# Side-chain recognition at an antibody interface with YbeY

The target is endoribonuclease YbeY from Alphaproteobacteria.

Target sequence: MTDIRGGEITVIVDIVCSAWREVGPDLEEVVRAAARTAAVEAGVALPAVAELGVRLCDDAEILVLNRSWRDRDAATNVLAFALNDTVAPGDLMLGDVVVAYETCAAEAKAQQKTLSDHLSHMVVHGTLHLLGFDHQDDDQAEAMEDLERTVLTRLGVADPYLGDEAA

Starting antibody Fv, with heavy (HC) and light (LC) chains each numbered sequentially: VH: EVQLVESGGGLVQPGGSLRLSCAASGFTISESYMSWVRQAPGKGLEWVANINRGGNKKYYLDSLKGRFTISRDNAKNSLYLQMNSLRAEDTAVYYCARGYLLLIYYLDPWGQGTLVTVSS VL: DIQMTQSPSSLSASVGDRVTITCRASQGVKAALAWYQQKPGKAPKLLLYAAELLHSGVPSRFSGSGSGTDFTLTISSLQPEDFATYYCQQGYDNTVTFGQGTKVEIK

Predicted complex (target, then binder):
Amino acid sequence: MTDIRGGEITVIVDIVCSAWREVGPDLEEVVRAAARTAAVEAGVALPAVAELGVRLCDDAEILVLNRSWRDRDAATNVLAFALNDTVAPGDLMLGDVVVAYETCAAEAKAQQKTLSDHLSHMVVHGTLHLLGFDHQDDDQAEAMEDLERTVLTRLGVADPYLGDEAA
Amino acid sequence: EVQLVESGGGLVQPGGSLRLSCAASGFTISESYMSWVRQAPGKGLEWVANINRGGNKKYYLDSLKGRFTISRDNAKNSLYLQMNSLRAEDTAVYYCARGYLLLIYYLDPWGQGTLVTVSS
Amino acid sequence: DIQMTQSPSSLSASVGDRVTITCRASQGVKAALAWYQQKPGKAPKLLLYAAELLHSGVPSRFSGSGSGTDFTLTISSLQPEDFATYYCQQGYDNTVTFGQGTKVEIK
């Protein structure tokens, strides 16, 4: 039987844009905790060995990916690229989450949240997409948002959908 | 500083075997795909093999499949290429390179290479 | 199997010239293309990845363009240190193929 404990997934963090280091010395752990907590709370059956990549890049790189793979000639905050559309038994690469610095930094500032908290939200969002969640209709969007709130609460990150981030 | 250092090259007779090693420093190879690329004297670059982060998926140039085996020891931060049944056309400088797979595979950095000469 | 064809195989140019090297894939590779520079006796060095993104530390006179099957490397004003062999490389679909190389020589 496949072990569904998402805390055992391997999360590979690749920091290709050094500006992300402004988050602090715990940058990689912020990313790993976000992805693993999302996988645990999602409750999706995963193989005993599963891998997920998170690439911390810039707007220039995510623009190329968005244009070439999604036919959208614009930068964005986060993209998720599933290796396959399904989770299969055995060793599995779930896919990659790509997060762009400039867009995320501007959003964090505009929303009066730390870049670390915003990064956690982007990684959670991307990880849930790799696990098969989406937001194409109202029921799917509500379910995904509820799960994101649960995950972010466990991470100690304020609920991004309330707009209130009191300390 | 990120560095890759190949070793194990040398002179070998046709039909012989060699094992190439690549020691990484300045980064942890367990988080990267790794590649071997070769270059025959006076010729261009030819990809030899890739290996994923965990070592359970390996990719080879079709003509080398069955003769060459890529492997890794993440605990020793090292990559290997086992070359068997060597032929004269395998004479080349063999480079180890770090690869990154996010829809776009590219190689950075490269080692300085180790020469394998297959001759009687 | 994805074949990569570079053109020209060699060229002669003077310092200050604009140099253009092309690379064609036998099938679409989206933006999964890298360019490398190699000097005699040295390992290749990454110049560009994702067809157009400049690797850290590479001078801005290098640029890349293209998507799908047709790609171009441009050196806007050739410098003495740019005389080298250049390779394109596709990295699409878990495979790696290099072009044959383009040697840039001093005129």

Every structure and binding outcome here comes from prediction, not measurement.

## 1. LC Tyr49 to Asp

Editing framework residue LC Tyr49 to Asp makes predicted affinity far lower than in the starting design, the first baseline. Tyrosine hydrogen-bonds to target Glu61, whereas aspartate finds no steady partner. The edit probably costs twice, removing a donor and placing a negative charge near another.

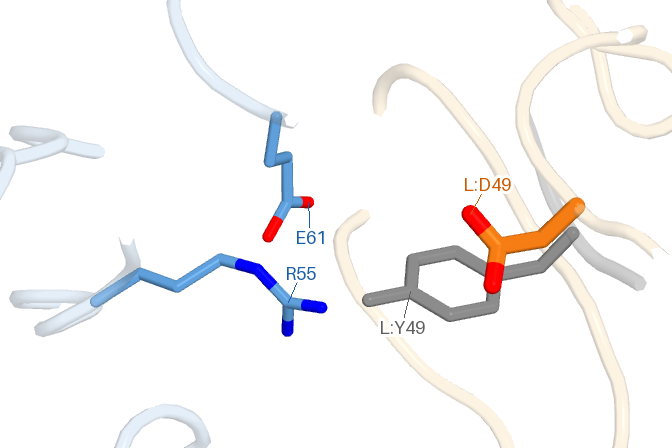
LC Tyr49 to Asp, with the old side chain gray, the new one orange, and target Arg55 and Glu61 blue. Only one of the repeated predictions is pictured each time, with dashes for its possible hydrogen bonds; the text follows the consensus of the predictions, so the two can differ.

## 2. LC Glu52 to Asp

With LC Glu52 to Asp in CDR-L2, computed binding goes down sharply. Glutamate lies against target Val64 and forms a salt bridge with Arg67. Aspartate keeps the charge but is one methylene shorter, so reach may matter, although this candidate cannot be placed reliably on the target.

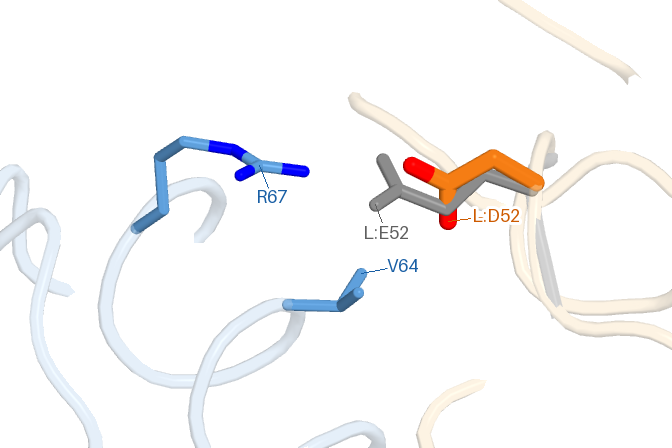
LC Glu52 to Asp, overlaid on the baseline pose beside target Val64 and Arg67.

## 3. LC Tyr92 to Lys

LC Tyr92 to Lys in CDR-L3 leaves predicted affinity about the same. Tyrosine rests on target Trp69, and lysine holds no lasting contact. Several other binder residues also meet Trp69, which may make this ring dispensable. The baseline stays.

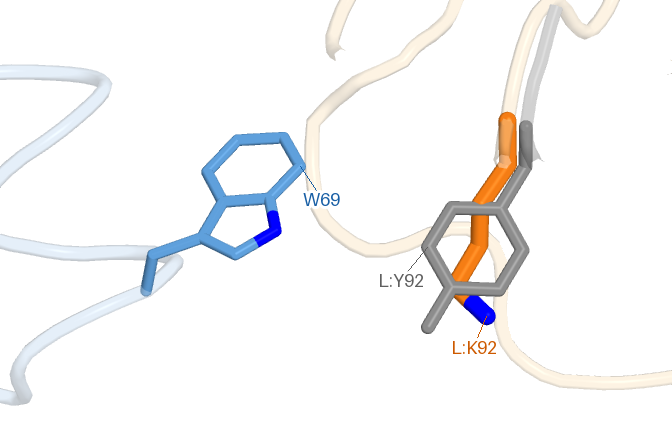
LC Tyr92 to Lys beside target Trp69.

## 4. LC Leu53 to Gln

When CDR-L2 takes the edit LC Leu53 to Gln, the modelled interface deteriorates markedly. Leucine covers Ala60, Glu61 and Val64 on a target helix. Glutamine hydrogen-bonds to the Ala60 backbone but packs only against Glu61. The new bond apparently fails to repay the cost of burying a polar group.

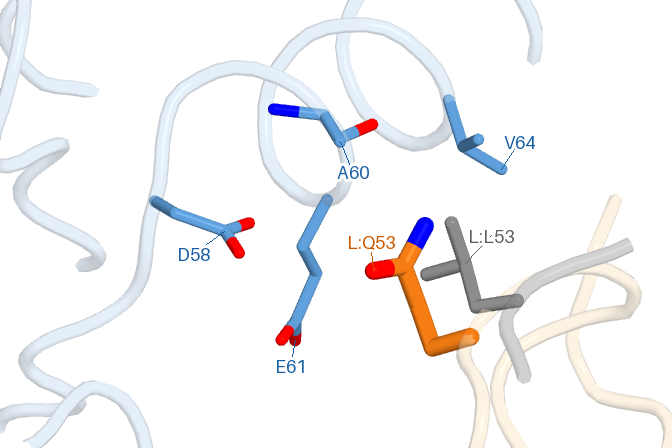
LC Leu53 to Gln with target Asp58, Ala60, Glu61 and Val64.

## 5. HC Leu102 to Pro

The predicted effect of HC Leu102 to Pro in CDR-H3 is roughly neutral. Leucine sits against target Arg55, Asp96 and Val98, while proline only grazes Leu83 and Asp96. Compensation may come from HC Leu101, which takes over Arg55 and Asp96, and a new salt bridge between HC Lys57 and target Asp85.

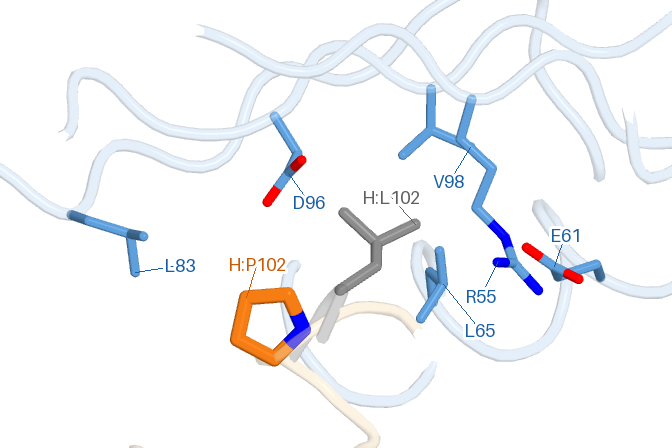
HC Leu102 to Pro with target Arg55, Leu83, Asp96 and Val98.

## 6. HC Leu102 to Met

HC Leu102 to Met leaves computed binding essentially level. Methionine has no stable contact, and HC Tyr100 loses target Asp14. HC Leu101 again settles against target Arg55 and Asp96, suggesting that either neighbour can occupy this patch.

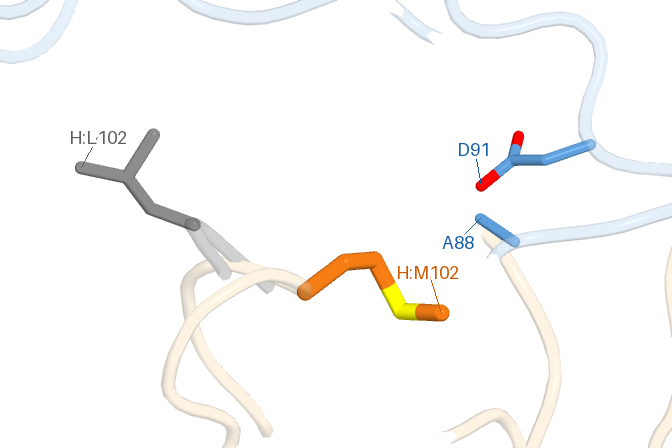
HC Leu102 to Met near target Ala88 and Asp91, with the baseline overlaid on the new pose.

## 7. LC Ala31 to Met

For LC Ala31 to Met in CDR-L1, the predicted effect is strongly negative. Alanine only brushes target Val64, Ser68 and Trp69. Methionine packs against the latter two, but the pose shifts. Despite new hydrogen bonds elsewhere, HC Ile104 loses target Trp69 and HC Asn56 loses its bond to target Asp91. The extra bulk seems to displace the binder.

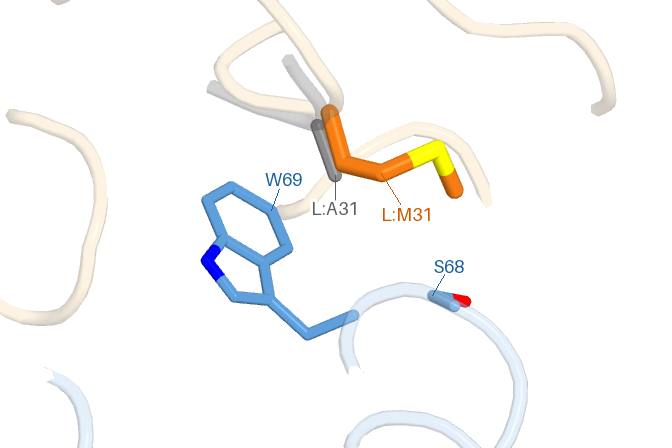
LC Ala31 to Met near target Ser68 and Trp69, with the baseline overlaid on the new pose.

## 8. HC Ile104 to Leu

After HC Ile104 to Leu in CDR-H3, predicted affinity is little changed. Leucine keeps target Trp69 and adds Leu65, while HC Leu101 replaces HC Leu102 against target Arg55 and Asp96. Either isomer appears to suit this hydrophobic surface, and the baseline retains isoleucine.

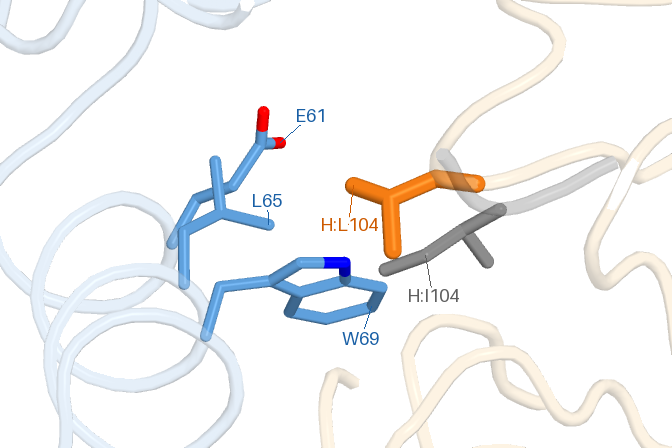
HC Ile104 to Leu with target Glu61, Leu65 and Trp69.

## 9. HC Leu102 to Glu

The candidate with HC Leu102 to Glu roughly matches the baseline in computed binding. Glutamate gives up leucine's packing against target Arg55, Asp96 and Val98, with no steady replacement. The contacts do not explain why this loss is tolerated.

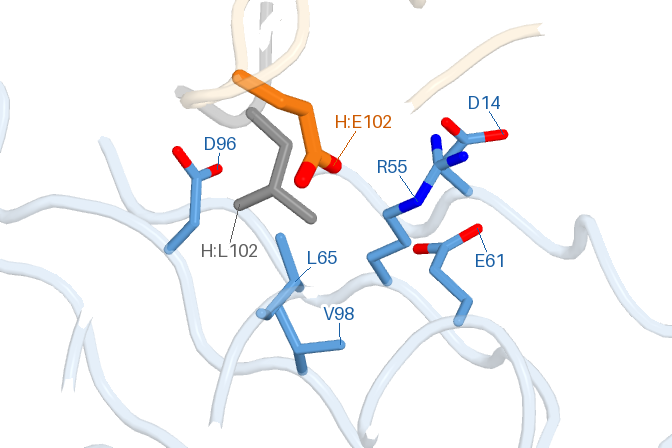
HC Leu102 to Glu with target Arg55, Asp96 and Val98.

## 10. LC Ala31 to Gly

LC Ala31 to Gly gives much lower predicted affinity. Glycine just skims target Trp69, and packing rearranges elsewhere, with LC Leu53 losing target Ala60. Together with the methionine result, this suggests that alanine is small enough to fit yet restrains the loop more than glycine does.

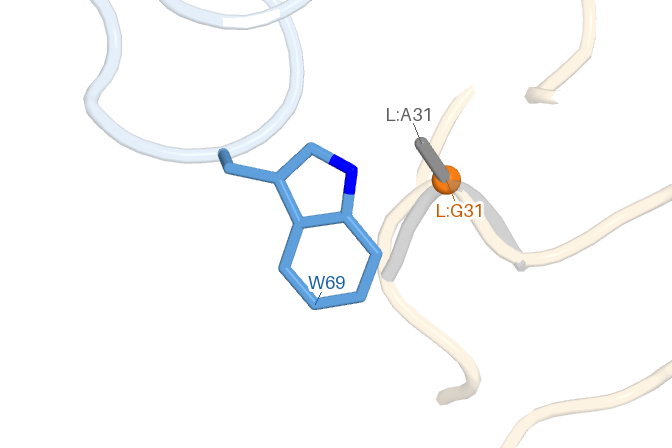
LC Ala31 to Gly near target Trp69, with the baseline overlaid on the new pose.

## 11. HC Leu101 to Phe

With HC Leu101 to Phe in CDR-H3, the modelled interface improves over the still unedited baseline. Leucine scarcely reaches target Asp96, whereas phenylalanine packs against Arg55, Leu65, Asp96 and Val98. HC Leu102 cedes Arg55 and Asp96, and HC Tyr100 loses its packing with target Asp14. A broad ring plausibly fills this patch better, since it suits both aliphatic side chains and arginine's flat cation. This candidate becomes the baseline.

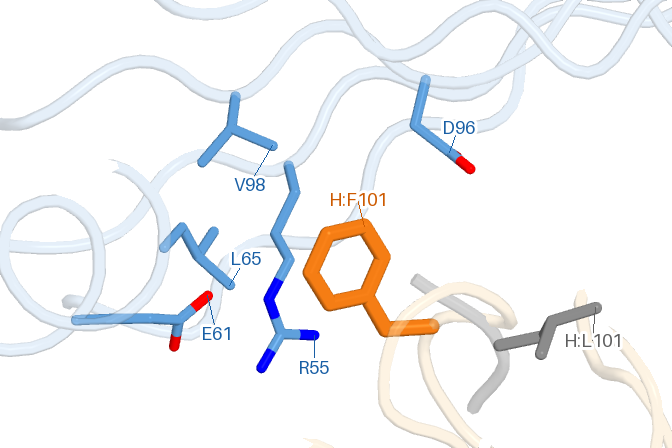
HC Leu101 to Phe with target Arg55, Leu65, Asp96 and Val98.

## 12. LC Glu52 to Trp

LC Glu52 to Trp has a large negative predicted effect. Glutamate's contacts with target Val64 and Arg67 give way to an uncertain binding arrangement. Tryptophan cannot form the salt bridge, so this and the aspartate result suggest a need for both charge and length.

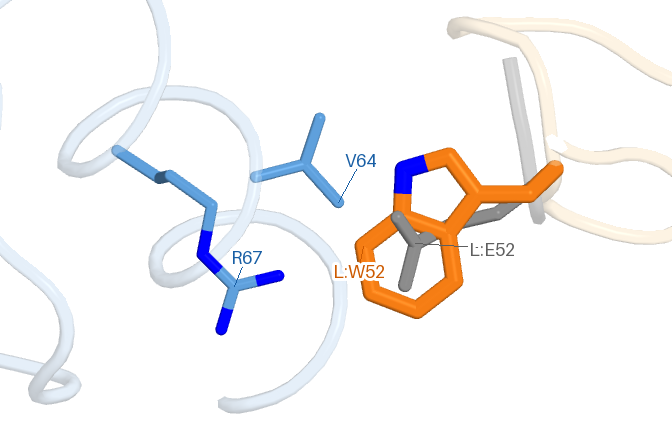
LC Glu52 to Trp beside target Val64 and Arg67.

## 13. HC Leu102 to Arg

Computed binding holds about steady with HC Leu102 to Arg. In this baseline, leucine makes only glancing contact with target Leu83 and Met93. Arginine packs against Leu83, forms a salt bridge with Asp96 and hydrogen-bonds to the Phe81 backbone. Desolvating and ordering its long side chain may offset those gains. The edit is not kept.

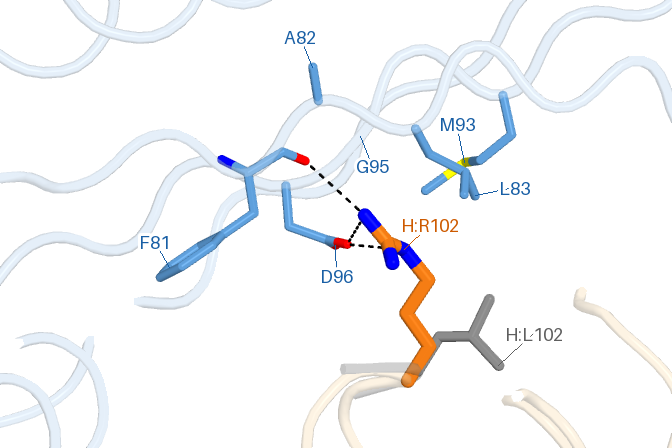
HC Leu102 to Arg with target Phe81, Leu83, Met93 and Asp96.

## 14. HC Tyr100 to Leu

HC Tyr100 to Leu in CDR-H3 gives higher predicted affinity. Tyrosine only lightly meets target Asp14 and Arg55, leucine has no steady contact, and the salt bridge from HC Glu31 to target Arg32 disappears. These contacts do not account for the gain. The edit joins HC Phe101 in the baseline.

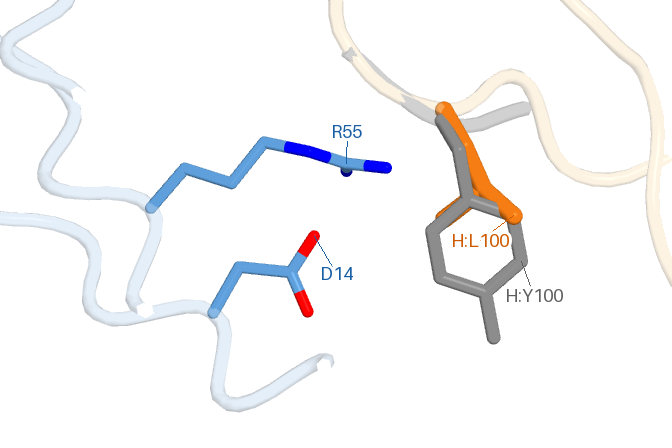
HC Tyr100 to Leu near target Asp14 and Arg55.

## 15. LC Leu53 to Phe

On editing LC Leu53 to Phe, computed binding goes down steeply. Both side chains touch target Ala60, Glu61 and Val64, so the partners alone offer no explanation. A rigid ring may fit this helix face less comfortably than an aliphatic chain.

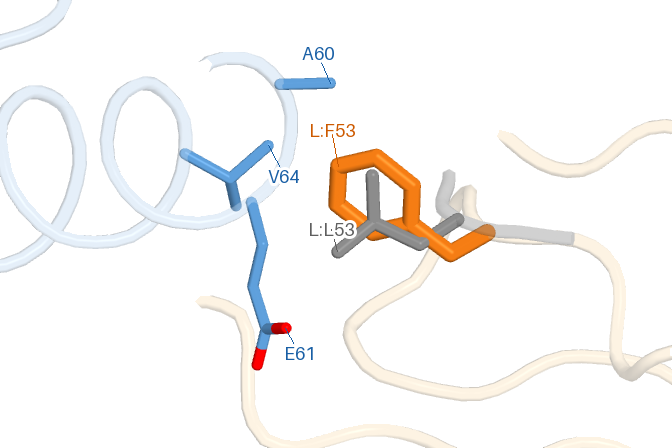
LC Leu53 to Phe with target Ala60, Glu61 and Val64.

## 16. LC Leu53 to Met

LC Leu53 to Met makes little difference to predicted affinity. Methionine keeps target Ala60 and Glu61 but loses Val64. Glutamine also lost Val64, so its penalty more likely reflects polarity than that missing contact. The baseline keeps leucine.

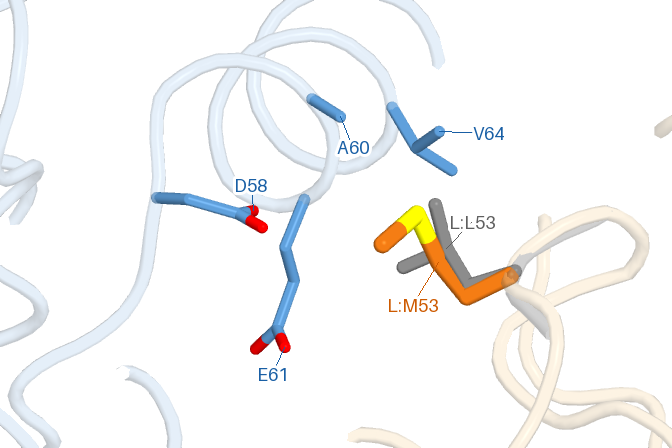
LC Leu53 to Met with target Asp58, Ala60, Glu61 and Val64.

## 17. HC Phe101 to Glu

With HC Phe101 to Glu, the modelled interface deteriorates severely. The ring's packing against target Arg55, Leu65, Asp96 and Val98 vanishes, and LC Tyr92 loses target Trp69. Glutamate forms no lasting pair with Arg55, perhaps because the surrounding patch is partly hydrophobic and partly acidic.

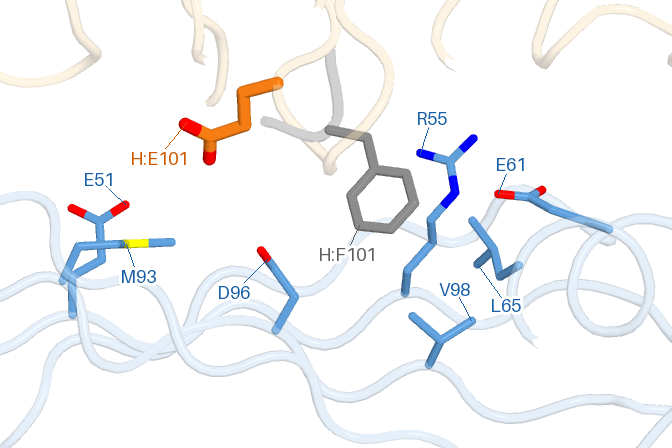
HC Phe101 to Glu with target Arg55, Glu61, Leu65, Asp96 and Val98.

## The resulting design and what the predictions favor

The best design carries HC Tyr100 to Leu and HC Leu101 to Phe. Its interface is confidently modelled, and its predicted affinity is higher than at the start.

Final sequence: VH: EVQLVESGGGLVQPGGSLRLSCAASGFTISESYMSWVRQAPGKGLEWVANINRGGNKKYYLDSLKGRFTISRDNAKNSLYLQMNSLRAEDTAVYYCARGLFLLIYYLDPWGQGTLVTVSS VL: DIQMTQSPSSLSASVGDRVTITCRASQGVKAALAWYQQKPGKAPKLLLYAAELLHSGVPSRFSGSGSGTDFTLTISSLQPEDFATYYCQQGYDNTVTFGQGTKVEIK

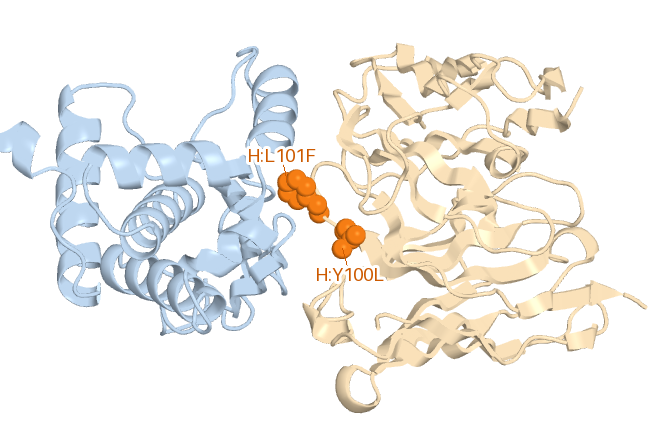
The final complex, with the target pale blue, the binder pale orange and the edited side chains as orange spheres.

The predictions favor a hydrophobic CDR-H3. HC Phe101 places an aromatic ring over target Arg55, Leu65, Asp96 and Val98, and isoleucine or leucine at HC 104 meets target Trp69. Leucine is preferred to tyrosine at HC 100 for unclear reasons. HC 102 tolerates very different side chains, and LC 92 accepts lysine.

Several other contacts persist but are untested by edits: HC Leu103 with target Trp69 and Phe81, HC Tyr106 with target Arg55, HC Arg53 with target Glu51, and LC Lys30 with target Ser68 and Trp69.

Along the target's helical stretch from Ala60 to Trp69, the predictions favor a close light-chain fit: glutamate at LC 52 to reach target Arg67, leucine or methionine at LC 53, and alanine at LC 31. Tyrosine is preferred at LC 49, although its starting hydrogen bond is not among the final contacts. They argue against acidic side chains at LC 49 or HC 101, a shorter or bulky neutral residue at LC 52, polar or aromatic groups at LC 53, and glycine or added bulk at LC 31.